Editing an antibody against a glutamyl-tRNA synthetase

The surface this antibody covers is mostly helical and rich in lysine, with nonpolar side chains lying among the charged ones. It belongs to the nondiscriminating glutamyl-tRNA synthetase EARS2 (mitochondrial-like isoform X1) of Eurosta solidaginis.

Target sequence, possibly a single domain: MLESPTNTQYLVRRVQAMIKQAYPKEQNLDLDDHHIENVLMWAAKRLTFLQDLTDSKLSFLWVRPNDFKLKYITHVFLEQMQSLIEHLACAQFTKDKLNGKLKKFADKNQLKFATFMKTLRSVLSGLKEGPGVAEMMNILSSEAVLQRLKSCINKQREQADQKQQRNNEI

Starting antibody Fv: VH: QVQLQQSGPGLVKPSQTLSLTCTVAGGSISDIDASWSWIRQPAGKGLEWIGRIGFDGTTNYNPSLKSRVTISVDTSKNQFSLRLSSVTAEDTAVYYCAREYFSDSYDWERMDVWGKGTTVTVSS VL: AIRMTQSPSSLSASVGDRVTITCQASQDIINELNWYQQKPGKAPKLLIYVASNLQTGVPSRFSGSGFGTDFTFTISSLQPEDIATYYCQQDLRYPLTFGQGTKLEIK

In silico complex, binder last:
Amino acid sequence: MLESPTNTQYLVRRVQAMIKQAYPKEQNLDLDDHHIENVLMWAAKRLTFLQDLTDSKLSFLWVRPNDFKLKYITHVFLEQMQSLIEHLACAQFTKDKLNGKLKKFADKNQLKFATFMKTLRSVLSGLKEGPGVAEMMNILSSEAVLQRLKSCINKQREQADQKQQRNNEI
Amino acid sequence: QVQLQQSGPGLVKPSQTLSLTCTVAGGSISDIDASWSWIRQPAGKGLEWIGRIGFDGTTNYNPSLKSRVTISVDTSKNQFSLRLSSVTAEDTAVYYCAREYFSDSYDWERMDVWGKGTTVTVSS
Amino acid sequence: AIRMTQSPSSLSASVGDRVTITCQASQDIINELNWYQQKPGKAPKLLIYVASNLQTGVPSRFSGSGFGTDFTFTISSLQPEDIATYYCQQDLRYPLTFGQGTKLEIK
Repeated sequence: MLESPTNTQYLVRRVQAMIKQAYPKEQNLDLDDHHIENVLMWAAKRLTFLQDLTDSKLSFLWVRPNDFKLKYITHVFLEQMQSLIEHLACAQFTKDKLNGKLKKFADKNQLKFATFMKTLRSVLSGLKEGPGVAEMMNILSSEAVLQRLKSCINKQREQADQKQQRNNEI
Repeated sequence: QVQLQQSGPGLVKPSQTLSLTCTVAGGSISDIDASWSWIRQPAGKGLEWIGRIGFDGTTNYNPSLKSRVTISVDTSKNQFSLRLSSVTAEDTAVYYCAREYFSDSYDWERMDVWGKGTTVTVSS
Repeated sequence: AIRMTQSPSSLSASVGDRVTITCQASQDIINELNWYQQKPGKAPKLLIYVASNLQTGVPSRFSGSGFGTDFTFTISSLQPEDIATYYCQQDLRYPLTFGQGTKLEIK
């Protein structure tokens, strides 16, 4: 039995075009076919029009943050982020299981849960508000979440190295 | 609306264990967005955080008291409790329970509900 | 533990005055700073959270600001019912810690 291109495949292509048009200057959009399929399943219960996916509050679906201006990130938190990556690599990315694991992780590190979640929101979305952090992680899935966490760690290490190099040159 | 009702003895002898209970009314002790704290205040002095317990039983204690403190939950009674062992006169204070509540849209968390306090005197 | 230092320890002002209390953290707490009002014989009442957000039901004459280590609490026009002791509290990490308090009296 030959399957013609499905409505899903046509919708994926439409979303790709629509998001590229909405973010014409972005070089690193998350437009993988599987990711867009997951977003469409999530959106079917929540959005009325396909164009709603371009809402700025949903930019975390498409745009990877690359400027981590949140001042929650310190040397101690960088070590905690590395441990978080290792902890999450084996976890199921369902909303309920993520919340429990995230709360335990914050508590064991003596962090207020709100402080920890604000940091994760900033790393994952670059925004100050939006869907709950565990819901965002569920939509993005494990690969995208881990990539954004690793990108934040690498950026912070690069900035620390550059500051040390300038100090040494003086 | 959540309210916190404190109970427990107001007089404790030195070297004994102080035991206080806080009952949650108008809400559930098992609320995933809540955690439950104890704070104390000696007469005429400032506030000292003692510790907290989360929805899953995970605790954090003030290091200054950690070896003497146990905070626990009884879900069947909708209560959480403080036990402070080996008390001295320095443990004489008003003891408060409080709820910390998390709101996920802005990731805000705060001690928004407090009990009325229990005055505890440690005296021979 | 993060030490919180308030200034002044006590203060007298007249009705209608602008009142300012400061709080300094021993290390960077970003904006994770709360302010409480405590009237004699009563539990503390949360007024301001996350440095500048007004808790529901708190009059708009109360405000807060600050970032990092230095924080300010302001009453824009003092009222007679504002007689209390005021506490700051860092909310970044456990153990949670409070300032020593500022006792406010009306002249």

All structures and binding changes here are computed by a model, and none is measured. Binder residues are marked HC (heavy chain) or LC (light chain), and unmarked residues are the target's. Numbering runs sequentially along each chain. Each round edits the running best, initially the starting design.

Q: LC D91, in CDR-L3, lies against target K112 and forms a salt bridge with it. May I ask whether LC D91→I is bad news for binding?

A: Yes, the prediction is very bad news. The model cannot place this variant reliably, so its contacts are unknown. Isoleucine probably leaves the lysine's charged tip facing hydrocarbon where it had a carboxylate.

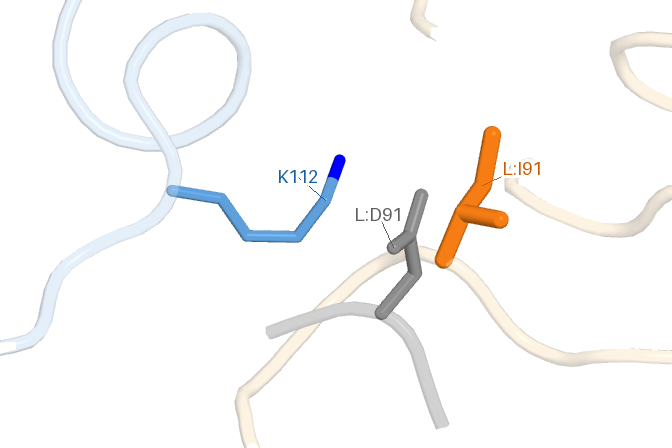
LC D91→I beside target K112, with the old side chain gray, the new one orange and the target blue. Here and below, any dashes link polar atoms that lie close in one sampled model; only those that persist from model to model count as bonds in the text.

Q: A quick check on LC D91→N, which turns the same partner of K112 into an amide: gain, loss, or wash?

A: A large predicted loss, so the aspartate stays. Asparagine hydrogen-bonds to K112, but the salt bridge goes, as do the backbone bond from LC L92 to K112 and the contact of LC R93 with L111. Since the shape hardly changes, the negative charge seems to be what matters.

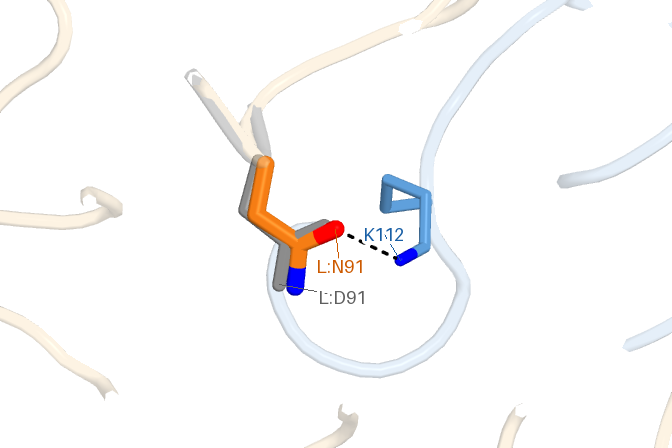
LC D91→N beside target K112.

Q: HC S35, in CDR-H1, has no consistent contact with the target. Is binding impaired by HC S35→D?

A: Not at all; it is predicted to be enhanced, and the edit enters the running best. The aspartate forms a salt bridge with K103, and HC E109 gains contact with F113. The new charge pair apparently outweighs repulsion from nearby target D107.

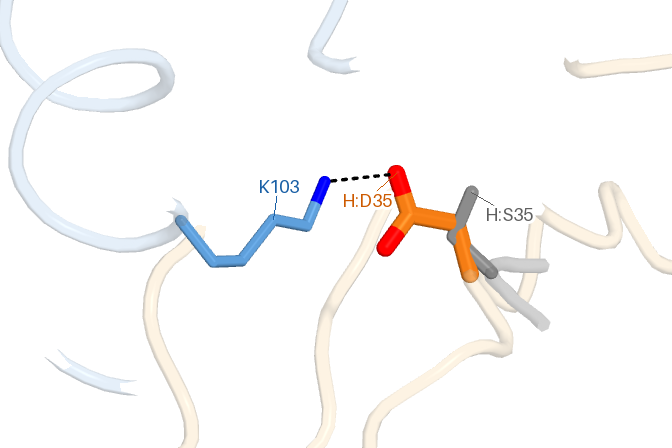
HC S35→D with target K103.

Q: HC E109, in CDR-H3, forms a salt bridge with K112, rests on F113 and A114, and hydrogen-bonds to their backbone. Would you mind telling me whether HC E109→L is bad news?

A: Yes, computed binding is far worse, and no trustworthy pose emerges. Leucine's side chain cannot accept hydrogen bonds, so it likely leaves the lysine and the target backbone without a polar partner.

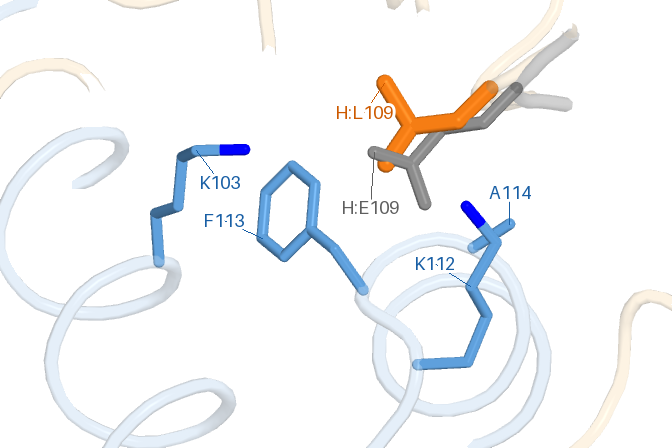
HC E109→L with target K103, K112, F113 and A114.

Q: HC F102, in CDR-H3, sits on the nonpolar patch of F113, A114 and M117. A sanity check on HC F102→G: gain, loss, or wash?

A: A heavy loss in the model, which finds no dependable docking. Glycine removes the whole ring, presumably uncovering the patch, and may also loosen the loop.

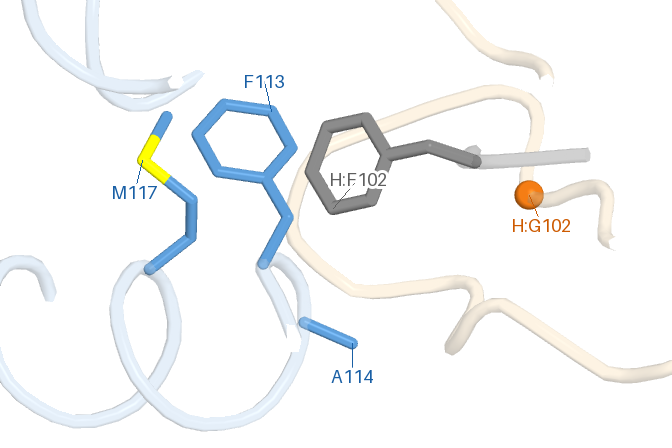
HC F102→G laid onto the earlier design's pose, with target F113, A114 and M117.

Q: Is binding impaired by HC F102→L, which offers that patch a smaller nonpolar side chain?

A: Yes, the model has it severely impaired, so phenylalanine remains. Leucine reaches F113 but not A114 or M117, and the binder shifts. HC E109 now pairs with K103, and LC N31 and LC E32 gain contacts with K118. However, HC I32 leaves N99, HC F55 leaves G100, and HC D104 loses its backbone bond to R121. The ring's breadth appears necessary to span the patch.

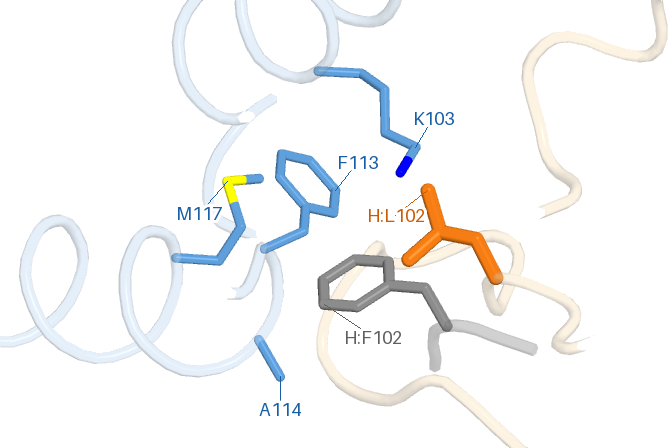
HC F102→L with target K103, F113, A114 and M117.

Q: LC R93, in CDR-L3, leans on L111. I would like to ask whether LC R93→K is bad news.

A: No, the prediction is neither good nor bad, and the running best keeps arginine. Lysine only grazes Q110 and K112, which suggests that the L111 contact contributes little.

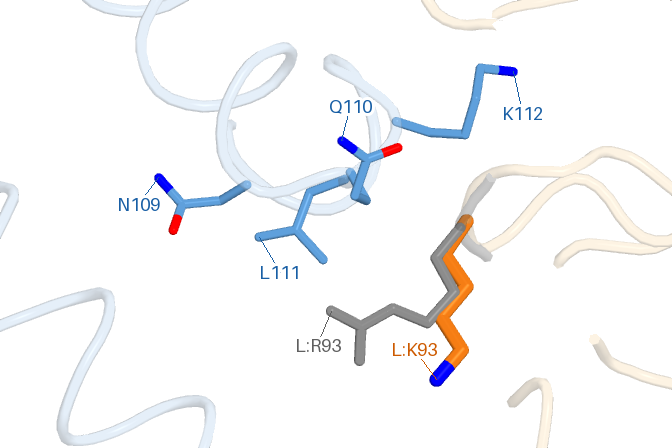
LC R93→K with target N109, Q110, L111 and K112.

Q: HC D35 pairs with K103 while sitting near target D107. Is HC D35→P a gain, a loss, or a wash?

A: A large computed loss. Proline scarcely reaches K103, and contacts vanish between HC I32 and N99, HC F55 and G100, and HC D104 and G132. Besides removing the salt bridge, proline may distort the backbone that supports the neighbouring loops.

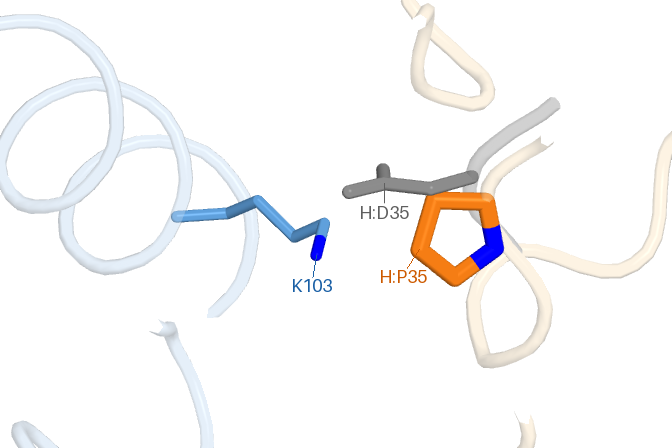
HC D35→P with target K103.

Q: LC Y94, in CDR-L3, lies along Q110 and K112, and its backbone hydrogen-bonds to that of Q110. Is binding impaired by LC Y94→L?

A: Yes, it is predicted to be badly impaired, and the pose becomes uncertain. Leucine could in principle make the same backbone bond, so the likelier cause is losing the flat ring against those long side chains.

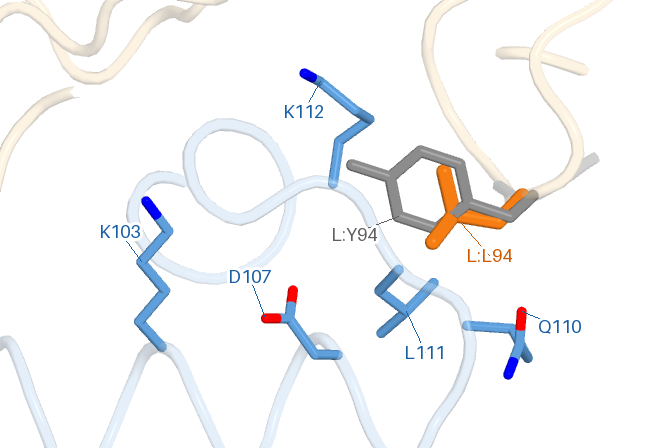
LC Y94→L with target K103, D107, Q110, L111 and K112.

Q: HC E109 engages K112 and the backbone of F113 and A114. If you don't mind my asking, is HC E109→R bad news?

A: Yes, very bad news for modelled binding, with no reliable structure to inspect. Arginine would bring bulk and positive charge next to K112, and it donates hydrogen bonds where an acceptor seems needed.

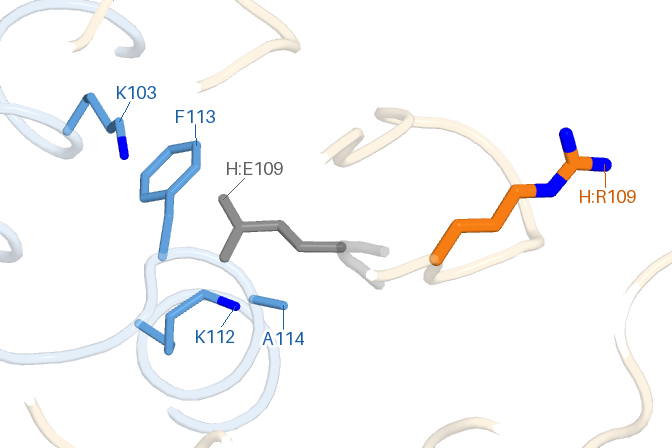
HC E109→R laid onto the earlier design's pose, with target K103, K112, F113 and A114.

Q: LC N31, in CDR-L1, just brushes Y72. A quick check on LC N31→E: gain, loss, or wash?

A: A predicted gain, which is carried forward. Glutamate touches Y72 and K128 only lightly. Elsewhere HC I32 meets K103 and LC E32 hydrogen-bonds to Y72, while HC N60 loses its bond to the backbone of target D107 and LC L92 stops resting on T115. Attraction to K128 may help, but the contacts do not clearly explain the gain.

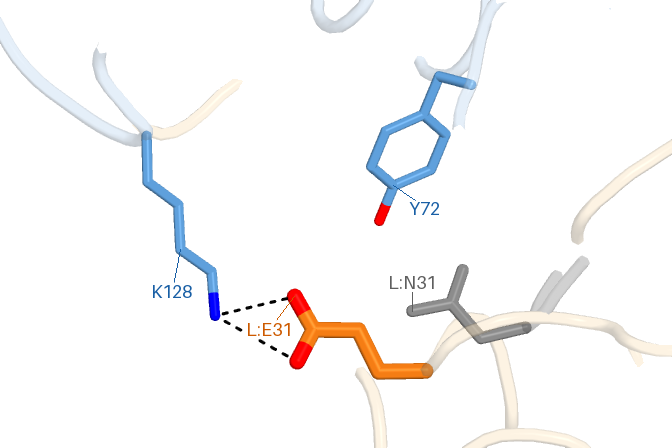
LC N31→E with target Y72 and K128.

Q: HC D33, in CDR-H1, makes no lasting contact with the target. Is binding impaired by HC D33→F?

A: No, computed binding is enhanced, and this becomes the running best. The ring settles against N99 and F113, although LC E32 loses its bond to Y72. The edit plausibly extends the nonpolar contact that HC F102 makes around F113.

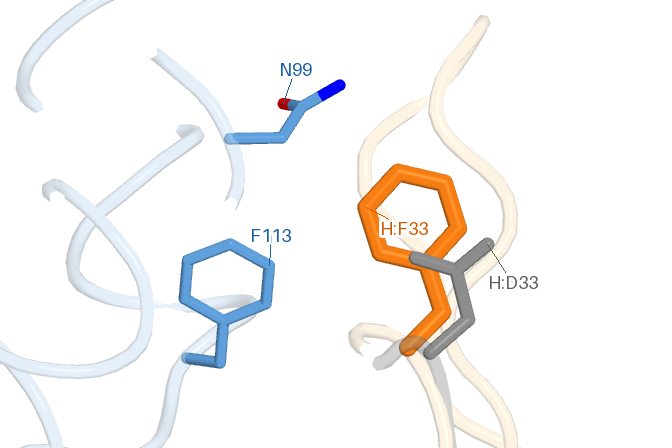
HC D33→F with target N99 and F113.

Q: HC D56, in CDR-H2, touches K104 and sits near the like charge of target D107. May I ask whether HC D56→S is bad news?

A: No, neither good nor bad in the model, and the edit is not kept. Serine still touches K104 and removes the repulsion, which was perhaps mild to begin with.

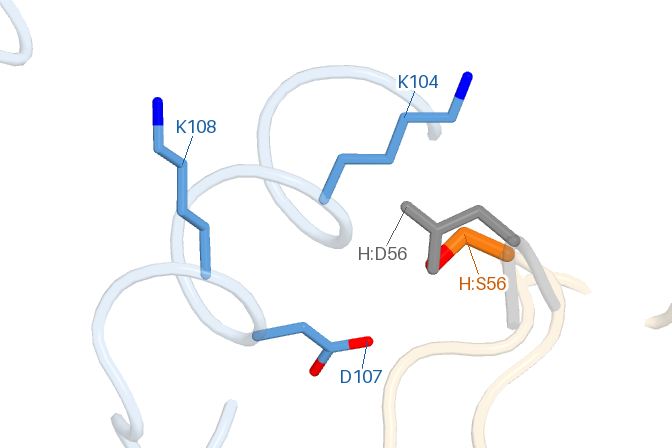
HC D56→S with target K104, D107 and K108.

Q: HC D104, in CDR-H3, contacts G132 and hydrogen-bonds through its backbone to R121. Gain, loss, or wash for HC D104→E?

A: A predicted wash, so aspartate stays. Glutamate keeps the R121 bond and trades G132 for a hydrogen bond to N99, while LC E32 regains its bond to Y72. A backbone interaction can probably be served by either acid.

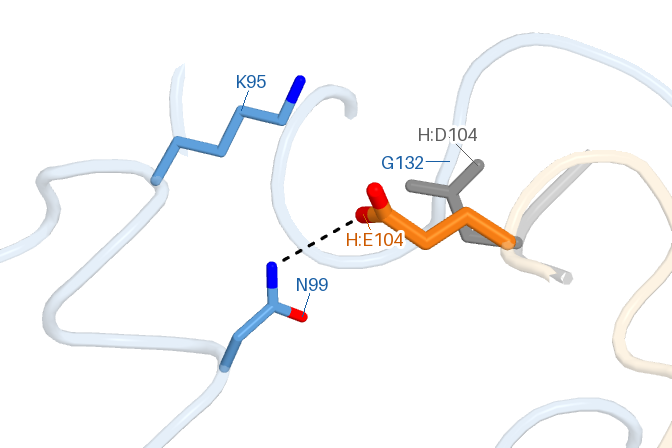
HC D104→E with target K95, N99 and G132.

Q: HC E109 now holds K112 by a salt bridge, touches A114 and hydrogen-bonds to its backbone. Is binding impaired by HC E109→Q?

A: No, it is predicted to be preserved, and the running best is unchanged. Glutamine lies against K112 and A114, hydrogen-bonding to the lysine and to the alanine's backbone, and LC E32 again bonds to Y72. Set beside leucine and arginine, this suggests that the position needs a hydrogen-bond acceptor of this size more than a negative charge.

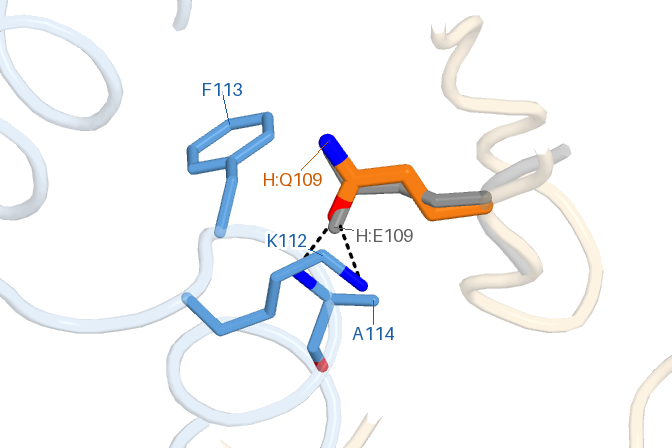
HC E109→Q with target K112, F113 and A114.

The best design overall carries HC S35→D, LC N31→E and HC D33→F. Its interface is modelled with confidence, and it is predicted to bind far better than the start.

Final sequence: VH: QVQLQQSGPGLVKPSQTLSLTCTVAGGSISDIFADWSWIRQPAGKGLEWIGRIGFDGTTNYNPSLKSRVTISVDTSKNQFSLRLSSVTAEDTAVYYCAREYFSDSYDWERMDVWGKGTTVTVSS VL: AIRMTQSPSSLSASVGDRVTITCQASQDIIEELNWYQQKPGKAPKLLIYVASNLQTGVPSRFSGSGFGTDFTFTISSLQPEDIATYYCQQDLRYPLTFGQGTKLEIK

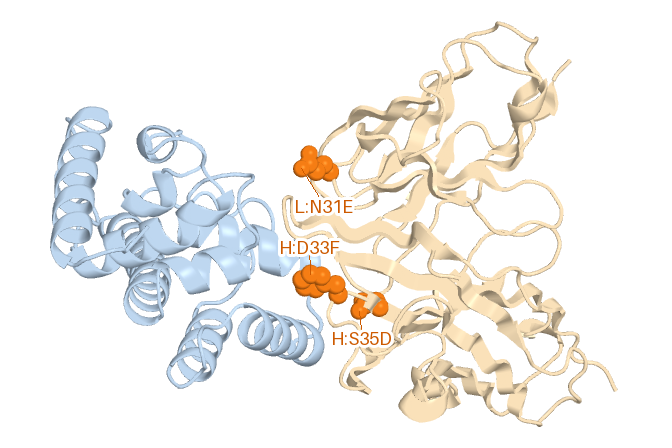
The whole final complex, with the target pale blue, the binder pale orange and the side chains that differ from the start as orange spheres.

What does this target want from a binder? The predictions favor surrounding K112 with a negative charge at LC 91, glutamate or glutamine at HC 109, and the tyrosine ring at LC 94. Next door, they favor phenylalanine at HC 102 across F113, A114 and M117, joined by another at HC 33. They also favor acids near other lysines, at HC 35 facing K103 and, for less certain reasons, at LC 31. Salt bridges from HC E100 to K112, HC D107 to R121 and LC E32 to K118 fit that pattern, though no edit tests them.

Modest edits at LC 93, HC 56 and HC 104 make little computed difference. The predictions argue against neutralizing LC 91, shrinking the rings at HC 102 or LC 94, placing leucine or arginine at HC 109, and putting proline at HC 35.